# Designing a nanobody against a polymer-forming cytoskeletal protein

The surface this nanobody covers is a run of strands and adjoining loops, rich in acidic side chains and dotted with nonpolar ones. It belongs to a polymer-forming cytoskeletal protein from Flavobacteriales, possibly a single domain of it.

Target: MGIFSNNNGKKSNEMSVNVSSKGVNVIAPETHFKGVIETSAMTQIEGFFEGDVKCENTLHIGRTGRVNGNVVADSVFIDGEIKGDISADRVEIGENGRVYANIISASFIIHEGARFEGNKKMKVEEHTYNSITTDDE

Starting nanobody: DVQLQASGGGSVQAGGSLRLSCVASQNLSSSHSLGWYRQVPGSQRERVALILTSSIFYAGSVEGRFTISRDNAKNSIYLQMNNLKPEDSAVYYCRARDYYSYWGQGTQVTVSS

This is the structural model for those sequences.
């Protein structure tokens, strides 16, 4: 049960203006955190995180952020560095992203300037179980 | 692959209750996050309730009225929905996730005034 949601004196959270948000986890640039994140909140990593992340929301690895470990998330946006495996519905590697990972996702975007070294496997987003009531996704 | 079978939807008057069930084809480990989501046509799928390793999440609109639970012996997850409101009408989906993500088929919940 590693619960480190403190903001080590950083003033601003780069939070969405959507007032219905459920809060945001932020690891500040000066923070070196080692542990496990399990959350349903949007999470932004600007420091160095070692361990596993399970984020039932968006994980944003910002320009100063570094992650060593495995990531499971709804969406992952990487403008910093990640080493380890990524499983998400959507992955986007920004122009400053440096990704050394195997990736499983249904959606994958890589911007000019990004570096990706690893394997990418498709996860079918149009899946239906051929169930009676489910539309394609 | 894990297969999920959702059931328990139906029509009910406002103020009523329903219990959704989702049965997994194989044992769900403690490392799985388990959840219920819902979707109204034309809208994004909304997180309703999640079981994480050490905590439970509820959307603000359902807190105090809905209860998520699991029964490991039956490989099942449940959503008890009390004091239902017309705005709870949606297709409800269960999900199990660790490294891989698995969705059940939807089950329709309709709440009339």
């Amino acid at each position: 049960m590693g619960i480190f949601s403190n903001n080590n004196g950083k003033k601003s959270n780069e939070m969405s203006v959507n007032v219905s948000s459920k809060g945001v986890n932020v690891i500040a640039p000066e923070t070196h955190f080692k542990g496990v994140i399990e959350t349903s909140a949007m999470t932004q990593i600007e420091g160095f995180f070692e361990g596993d992340v399970k984020c039932e929301n968006t994980l944003h690895i910002g320009r100063t952020g570094r992650v060593n470990g495995n990531v499971v998330a709804d969406s992952v946006f990487i403008d910093g560095e990640i080493k380890g495996d990524i499983s998400a519905d959507r992955v986007e590697i920004g122009e400053n992203g440096r990704v050394y990972a195997n990736i499983i996702s249904a959606s994958f975007i890589i911007h000019e300037g990004a570096r990706f070294e690893g394997n990418k496997k498709m996860k079918v987003e149009e899946h239906t179980y051929n169930s009676i009531t489910t539309d394609d996704e | 692959d894990v297969q999920l079978q959702a059931s328990g939807g139906g029509s009910v008057q406002a103020g009523g209750s329903l219990r959704l069930s989702c049965v997994a084809s194989q044992n769900l480990s403690s490392s799985h996050s388990l959840g219920w989501y819902r979707q109204v046509p034309g809208s994004q799928r909304e997180r309703v309730a999640l079981i994480l390793t050490s905590s439970i999440f509820y959307a603000g609109s359902v807190e105090g009225r809905f209860t998520i639970s699991r029964d490991n012996a039956k490989n099942s997850i449940y959503l008890q929905m009390n004091n239902l409101k017309p705005e709870d009408s949606a297709v409800y989906y269960c999900r199990a996730r660790d490294y891989y993500s698995y969705w059940g088929q939807g089950t329709q919940v309709t709440v009339s005034s």

Every structure here, and every gain, loss or tie, is a computational estimate rather than a measurement. Residues are numbered sequentially along each chain, not by an antibody scheme. Each round makes one change to the incumbent, the best design so far.

## The CDR3 tip and CDR2

Round 1. The binder's Y100, in CDR3, rests on target I104. What does Y100->R do?

Result: It is predicted to destabilize the complex, and no reliable pose emerges. A charged group is probably a poor partner for nonpolar isoleucine.

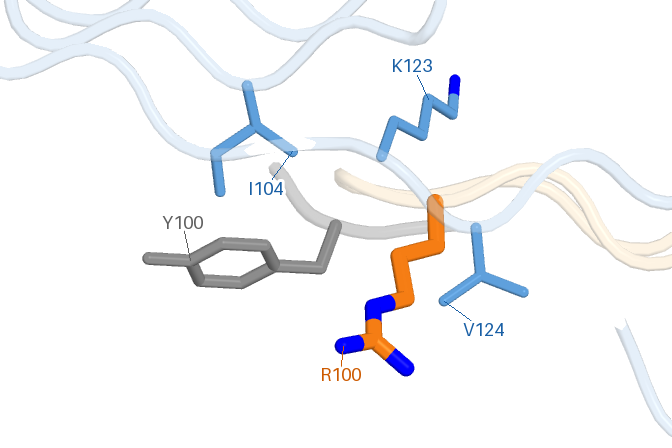
Y100->R near target I104, K123 and V124, with the old side chain gray, the new one orange and target residues blue. Each close-up shows one of several predicted models, with close polar atoms joined by dashes; the text counts only contacts that most of the models share.

Round 2. Binder Y99 lies against target D85, S87 and I104, with a backbone hydrogen bond to S87. How does Y99->I fare?

Result: The model predicts a less stable complex and cannot place the binder with confidence. A short, branched side chain may cover too little of these strands.

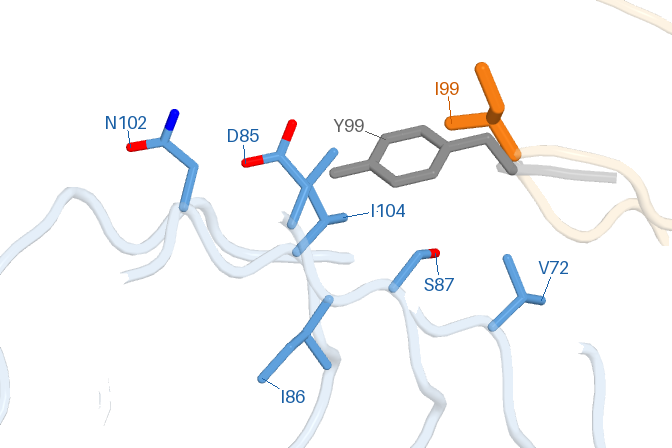
Y99->I, overlaid on the earlier pose, with target V72, D85, S87 and I104.

Round 3. In CDR2, binder L52 packs against target E38 and T39. What follows from L52->K?

Result: Destabilization is predicted, with no dependable pose. Despite the acid nearby, lysine may be a poor substitute for leucine's compact, nonpolar shape.

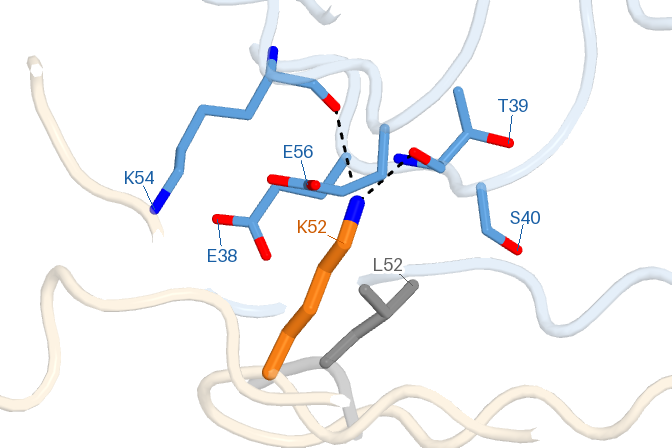
L52->K beside target E38, T39, K54 and E56.

## The edges of the interface

Round 4. Binder Y102, in CDR3, has no steady contact with the target. Does Y102->F matter?

Result: Predicted stability stays about the same. The pose moves and F102 grazes target T128, but the hydroxyl seems to contribute little. Y102 stays.

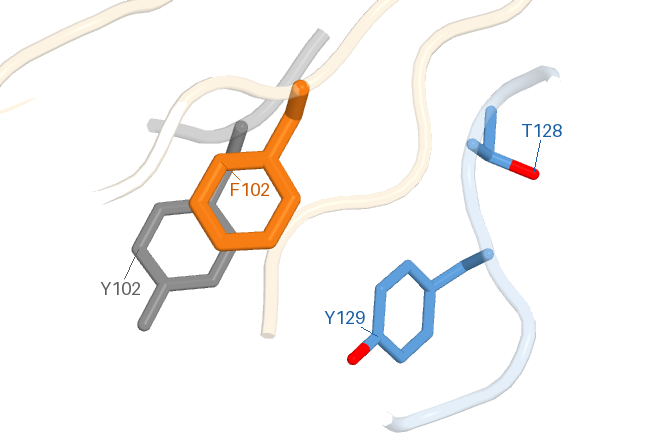
Y102->F near target T128 and Y129.

Round 5. Next door, binder S101 just brushes target K123. What about S101->D?

Result: The change is predicted to destabilize the complex, leaving the pose uncertain. Aspartate could pair with K123, but repulsion from nearby target D89 may outweigh that.

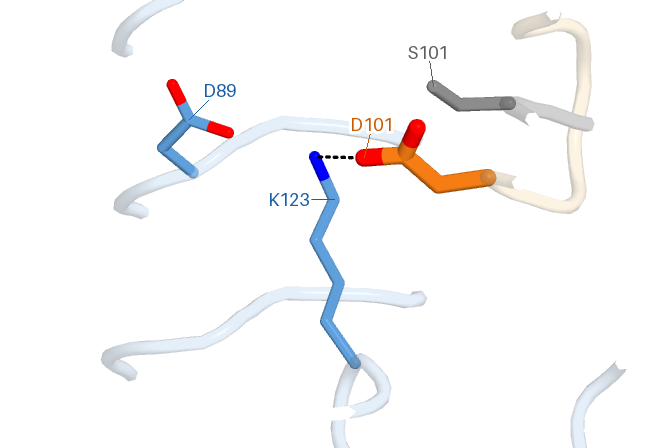
S101->D with target D89 and K123.

Round 6. Binder F57, in CDR2, leans on target S40. What comes of F57->T?

Result: It is predicted to stabilize the complex greatly, and T57 joins the incumbent. The binder shifts, leaving threonine only skimming S40. The contacts do not explain so large a gain, though losing a bulky ring may let the binder settle better.

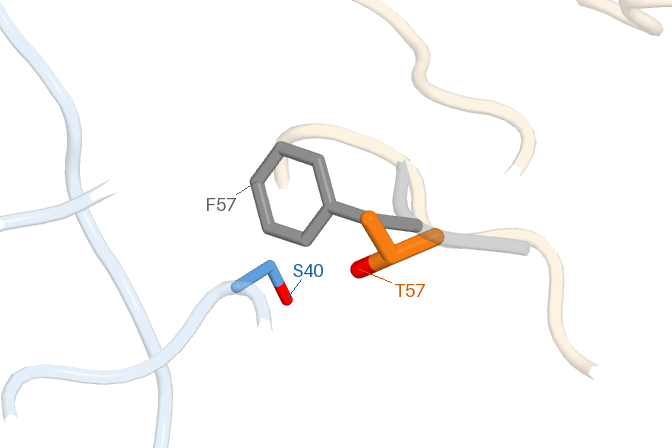
F57->T at target S40, with the old binder overlaid on the new pose.

## Packing and charge in CDR2 and CDR3

Round 7. Binder L52 still sits on target E38 and T39. How does L52->R compare?

Result: A large destabilization is predicted, and no trustworthy pose is found. As with lysine, a long charged chain appears to fit badly here.

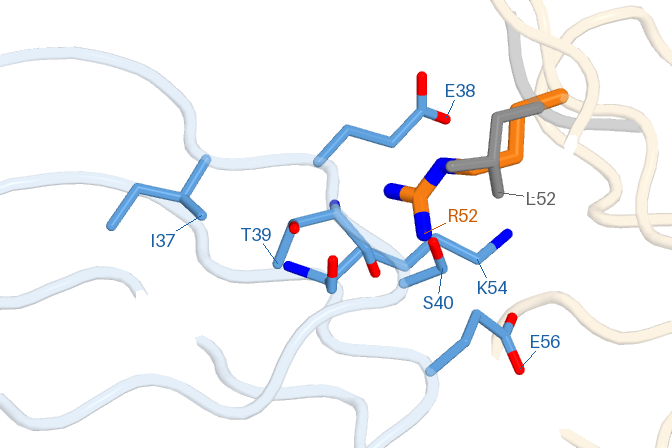
L52->R, overlaid on the earlier pose, with target E38, T39, K54 and E56.

Round 8. Binder Y100 packs against target I104. What is the effect of Y100->M?

Result: Computed stability is essentially unchanged, so Y100 remains. In a shifted pose, methionine makes only glancing contact with I104, suggesting that an uncharged side chain can serve without a ring.

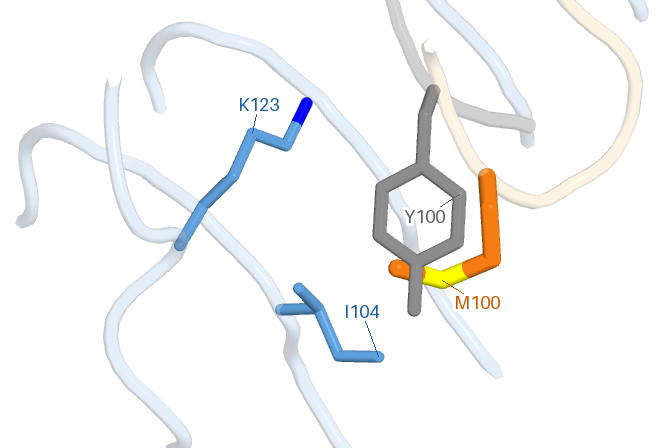
Y100->M near target I104 and K123.

Round 9. Binder L50, in CDR2, lies against target E56. What happens with L50->H?

Result: The complex is predicted to be destabilized. Histidine still packs on E56, and binder L52 gains contact with target K54 and E56. However, the pose moves, and binder R97 loses its backbone hydrogen bond to K54 and its packing on E56, which may be the cost.

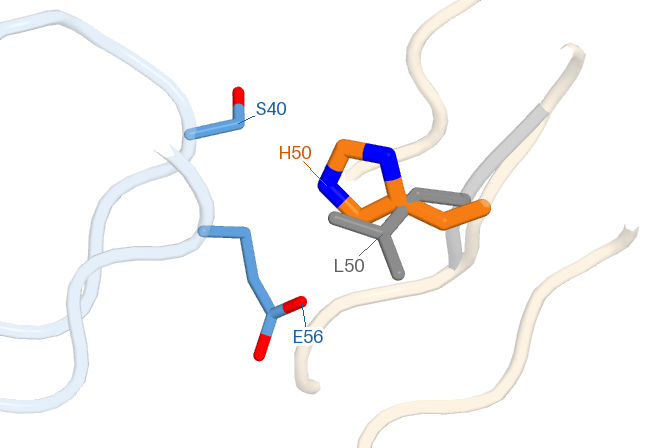
L50->H by target S40 and E56, with the old binder overlaid on the new pose.

Round 10. Binder D98, in CDR3, lightly touches target K54 and V72. Where does D98->M lead?

Result: To a predicted destabilization. The pose shifts, yet methionine makes the same faint contacts, so they offer no explanation. Aspartate may help shape the loop or complement K54's charge.

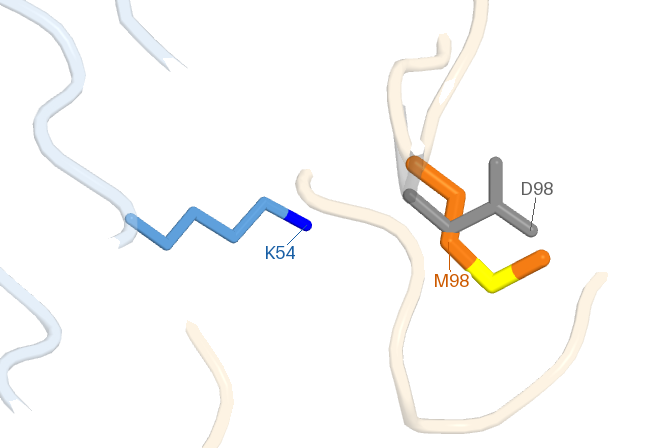
D98->M beside target K54.

Round 11. How does L52->H work at the binder's contact with target E38 and T39?

Result: It is predicted to destabilize the complex. Histidine hydrogen-bonds to the T39 backbone and packs on target T39, K54 and E56. But the binder moves and its T53 loses its hydrogen bonds to E38, apparently a poor trade.

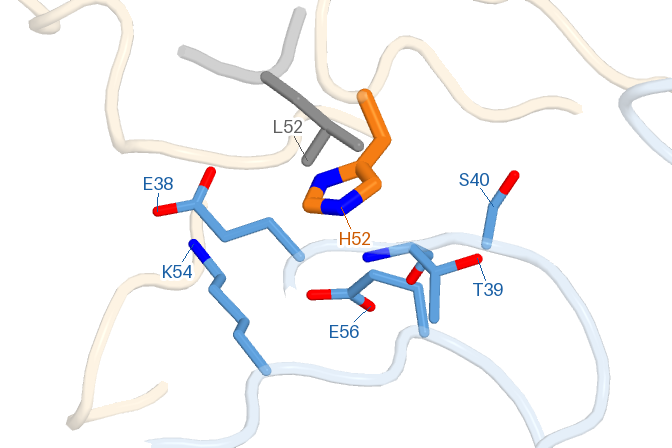
L52->H among target E38, T39, K54 and E56.

Round 12. And L52->Y, which puts a larger ring where leucine meets target E38 and T39?

Result: Predicted stability falls. Tyrosine keeps those contacts and reaches target K54 and E56, while binder R47 gains a salt bridge to E56. In the altered pose, however, binder T53 swaps its hydrogen bonds to E38 for simple packing, and binder R97 stops packing on E56. Either ring seems to displace useful neighbors.

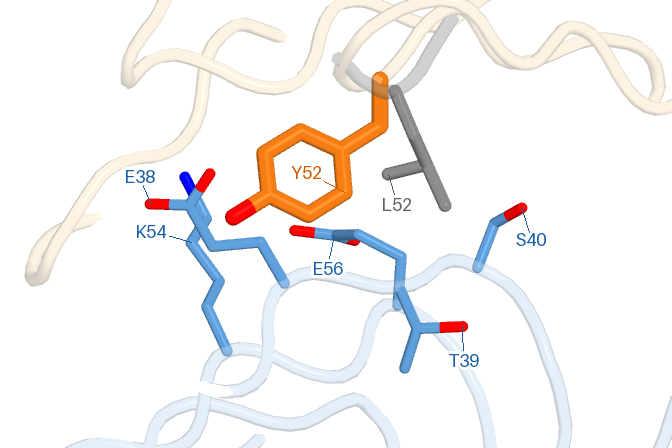
L52->Y with target E38, T39, K54 and E56, the old binder overlaid on the new pose.

Round 13. Binder Y100 remains on target I104. What does Y100->W bring?

Result: The prediction is a destabilized complex. Tryptophan also packs on I104, in a shifted pose, so the contacts reveal no cause. The extra bulk may be awkward to house.

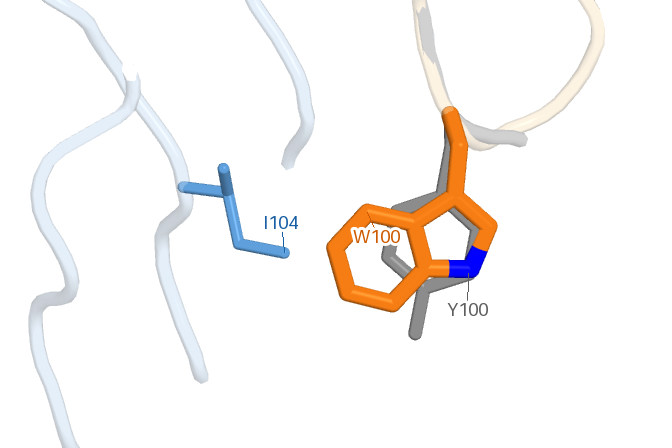
Y100->W at target I104, with the old binder overlaid on the new pose.

## Around the target's E38

Round 14. Binder T53, in CDR2, hydrogen-bonds to target E38, including through the backbone. How does T53->R turn out?

Result: The change is predicted to stabilize the complex and is carried forward. Arginine packs along E38 and forms a salt bridge with it, and as the pose adjusts, binder R47 gains one with target E56. Charge pairing likely more than repays the lost hydrogen bonds.

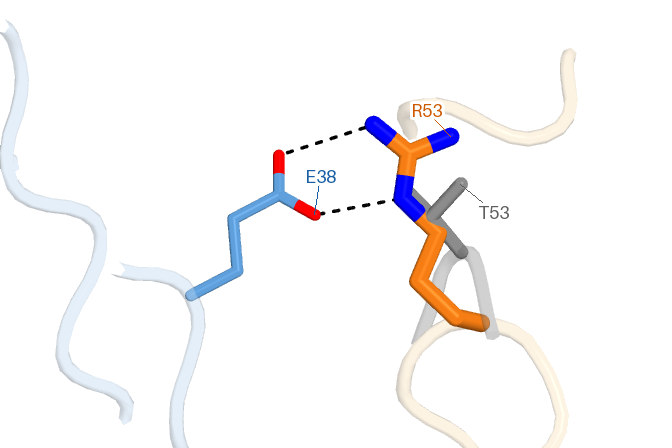
T53->R with target E38.

Round 15. With binder R53 now paired with target E38, what does R53->A do?

Result: Destabilization is expected, so R53 stays. The pose shifts and alanine scarcely reaches E38, supporting the idea that arginine's length and charge matter.

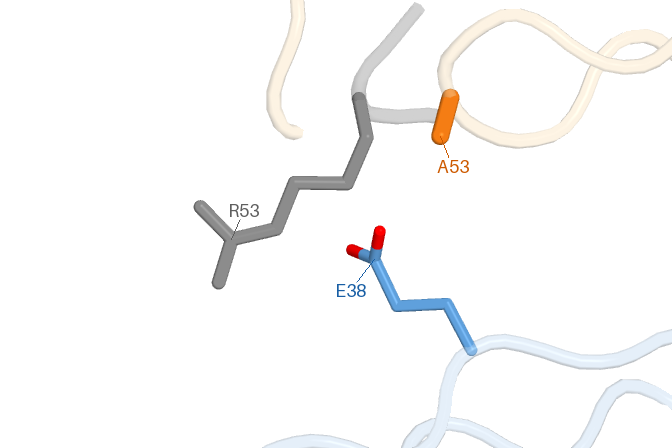
R53->A with target E38.

Round 16. Binder L52 now packs on target T39. What about L52->E?

Result: It is predicted to destabilize the complex severely, and the binder finds no convincing placement. Target E38 and E56 may repel the acid, though the results with lysine and arginine suggest that either charge is unwelcome.

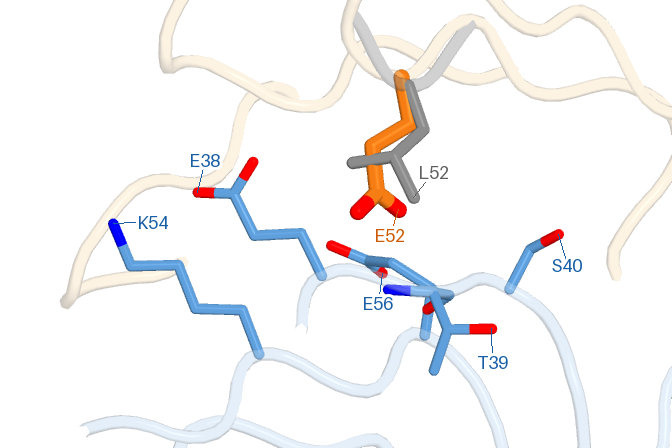
L52->E, overlaid on the earlier pose, with target E38, T39, K54 and E56.

## The strands beneath CDR3

Round 17. Binder Y99 now covers target V72, D85 and S87, keeping its backbone hydrogen bond to S87. How does Y99->W fare?

Result: Stabilization is predicted, and W99 enters the incumbent. With a shift in pose, tryptophan keeps all these contacts and adds target N70 and I86. A broad ring seems to span the strands in a way isoleucine cannot.

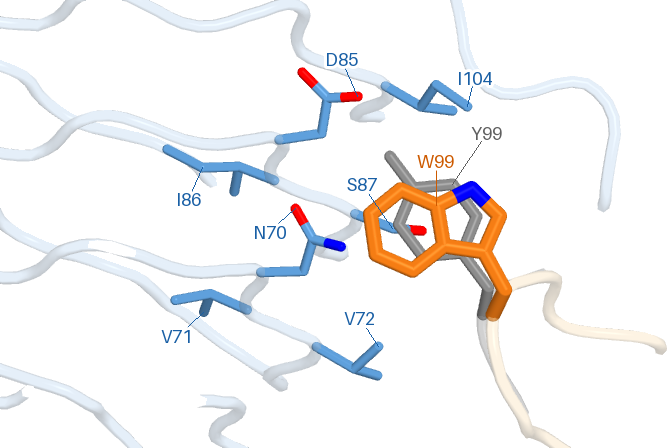
Y99->W over target N70, V72, D85, I86 and S87, with the old binder overlaid on the new pose.

## What this target wants

The best design combines F57->T, T53->R and Y99->W. Its complex is predicted to be far more stable than the starting one, with moderate confidence in the modelled interface.

Final nanobody: DVQLQASGGGSVQAGGSLRLSCVASQNLSSSHSLGWYRQVPGSQRERVALILRSSITYAGSVEGRFTISRDNAKNSIYLQMNNLKPEDSAVYYCRARDWYSYWGQGTQVTVSS

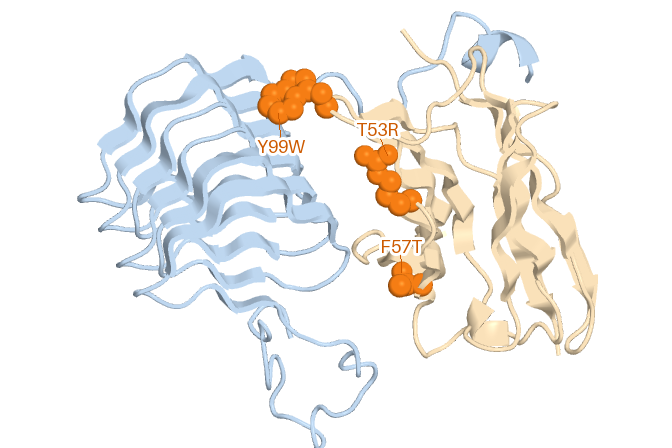
The whole final complex, with the target pale blue, the binder pale orange and the side chains that differ from the start as orange spheres.

The predictions favor arginines facing the target's acids. Binder R53 pairs with E38, while binder R47, R95 and R97 form a salt-bridge network with E56, D74 and D89. Those three are never changed, so their importance is inferred from contacts alone.

Elsewhere on the binder, the predictions favor a broad aromatic ring at 99, compact leucines at 50 and 52, and small threonine over phenylalanine at 57, the source of the largest computed gain. Position 100 accepts tyrosine or methionine, and 102 either tyrosine or phenylalanine.

They count against charges or rings at 52, histidine at 50, alanine at 53, methionine in place of D98, isoleucine at 99, arginine or tryptophan at 100, and aspartate at 101. Even on this acidic surface, added positive charge is predicted to help only where it fits and can reach a partner.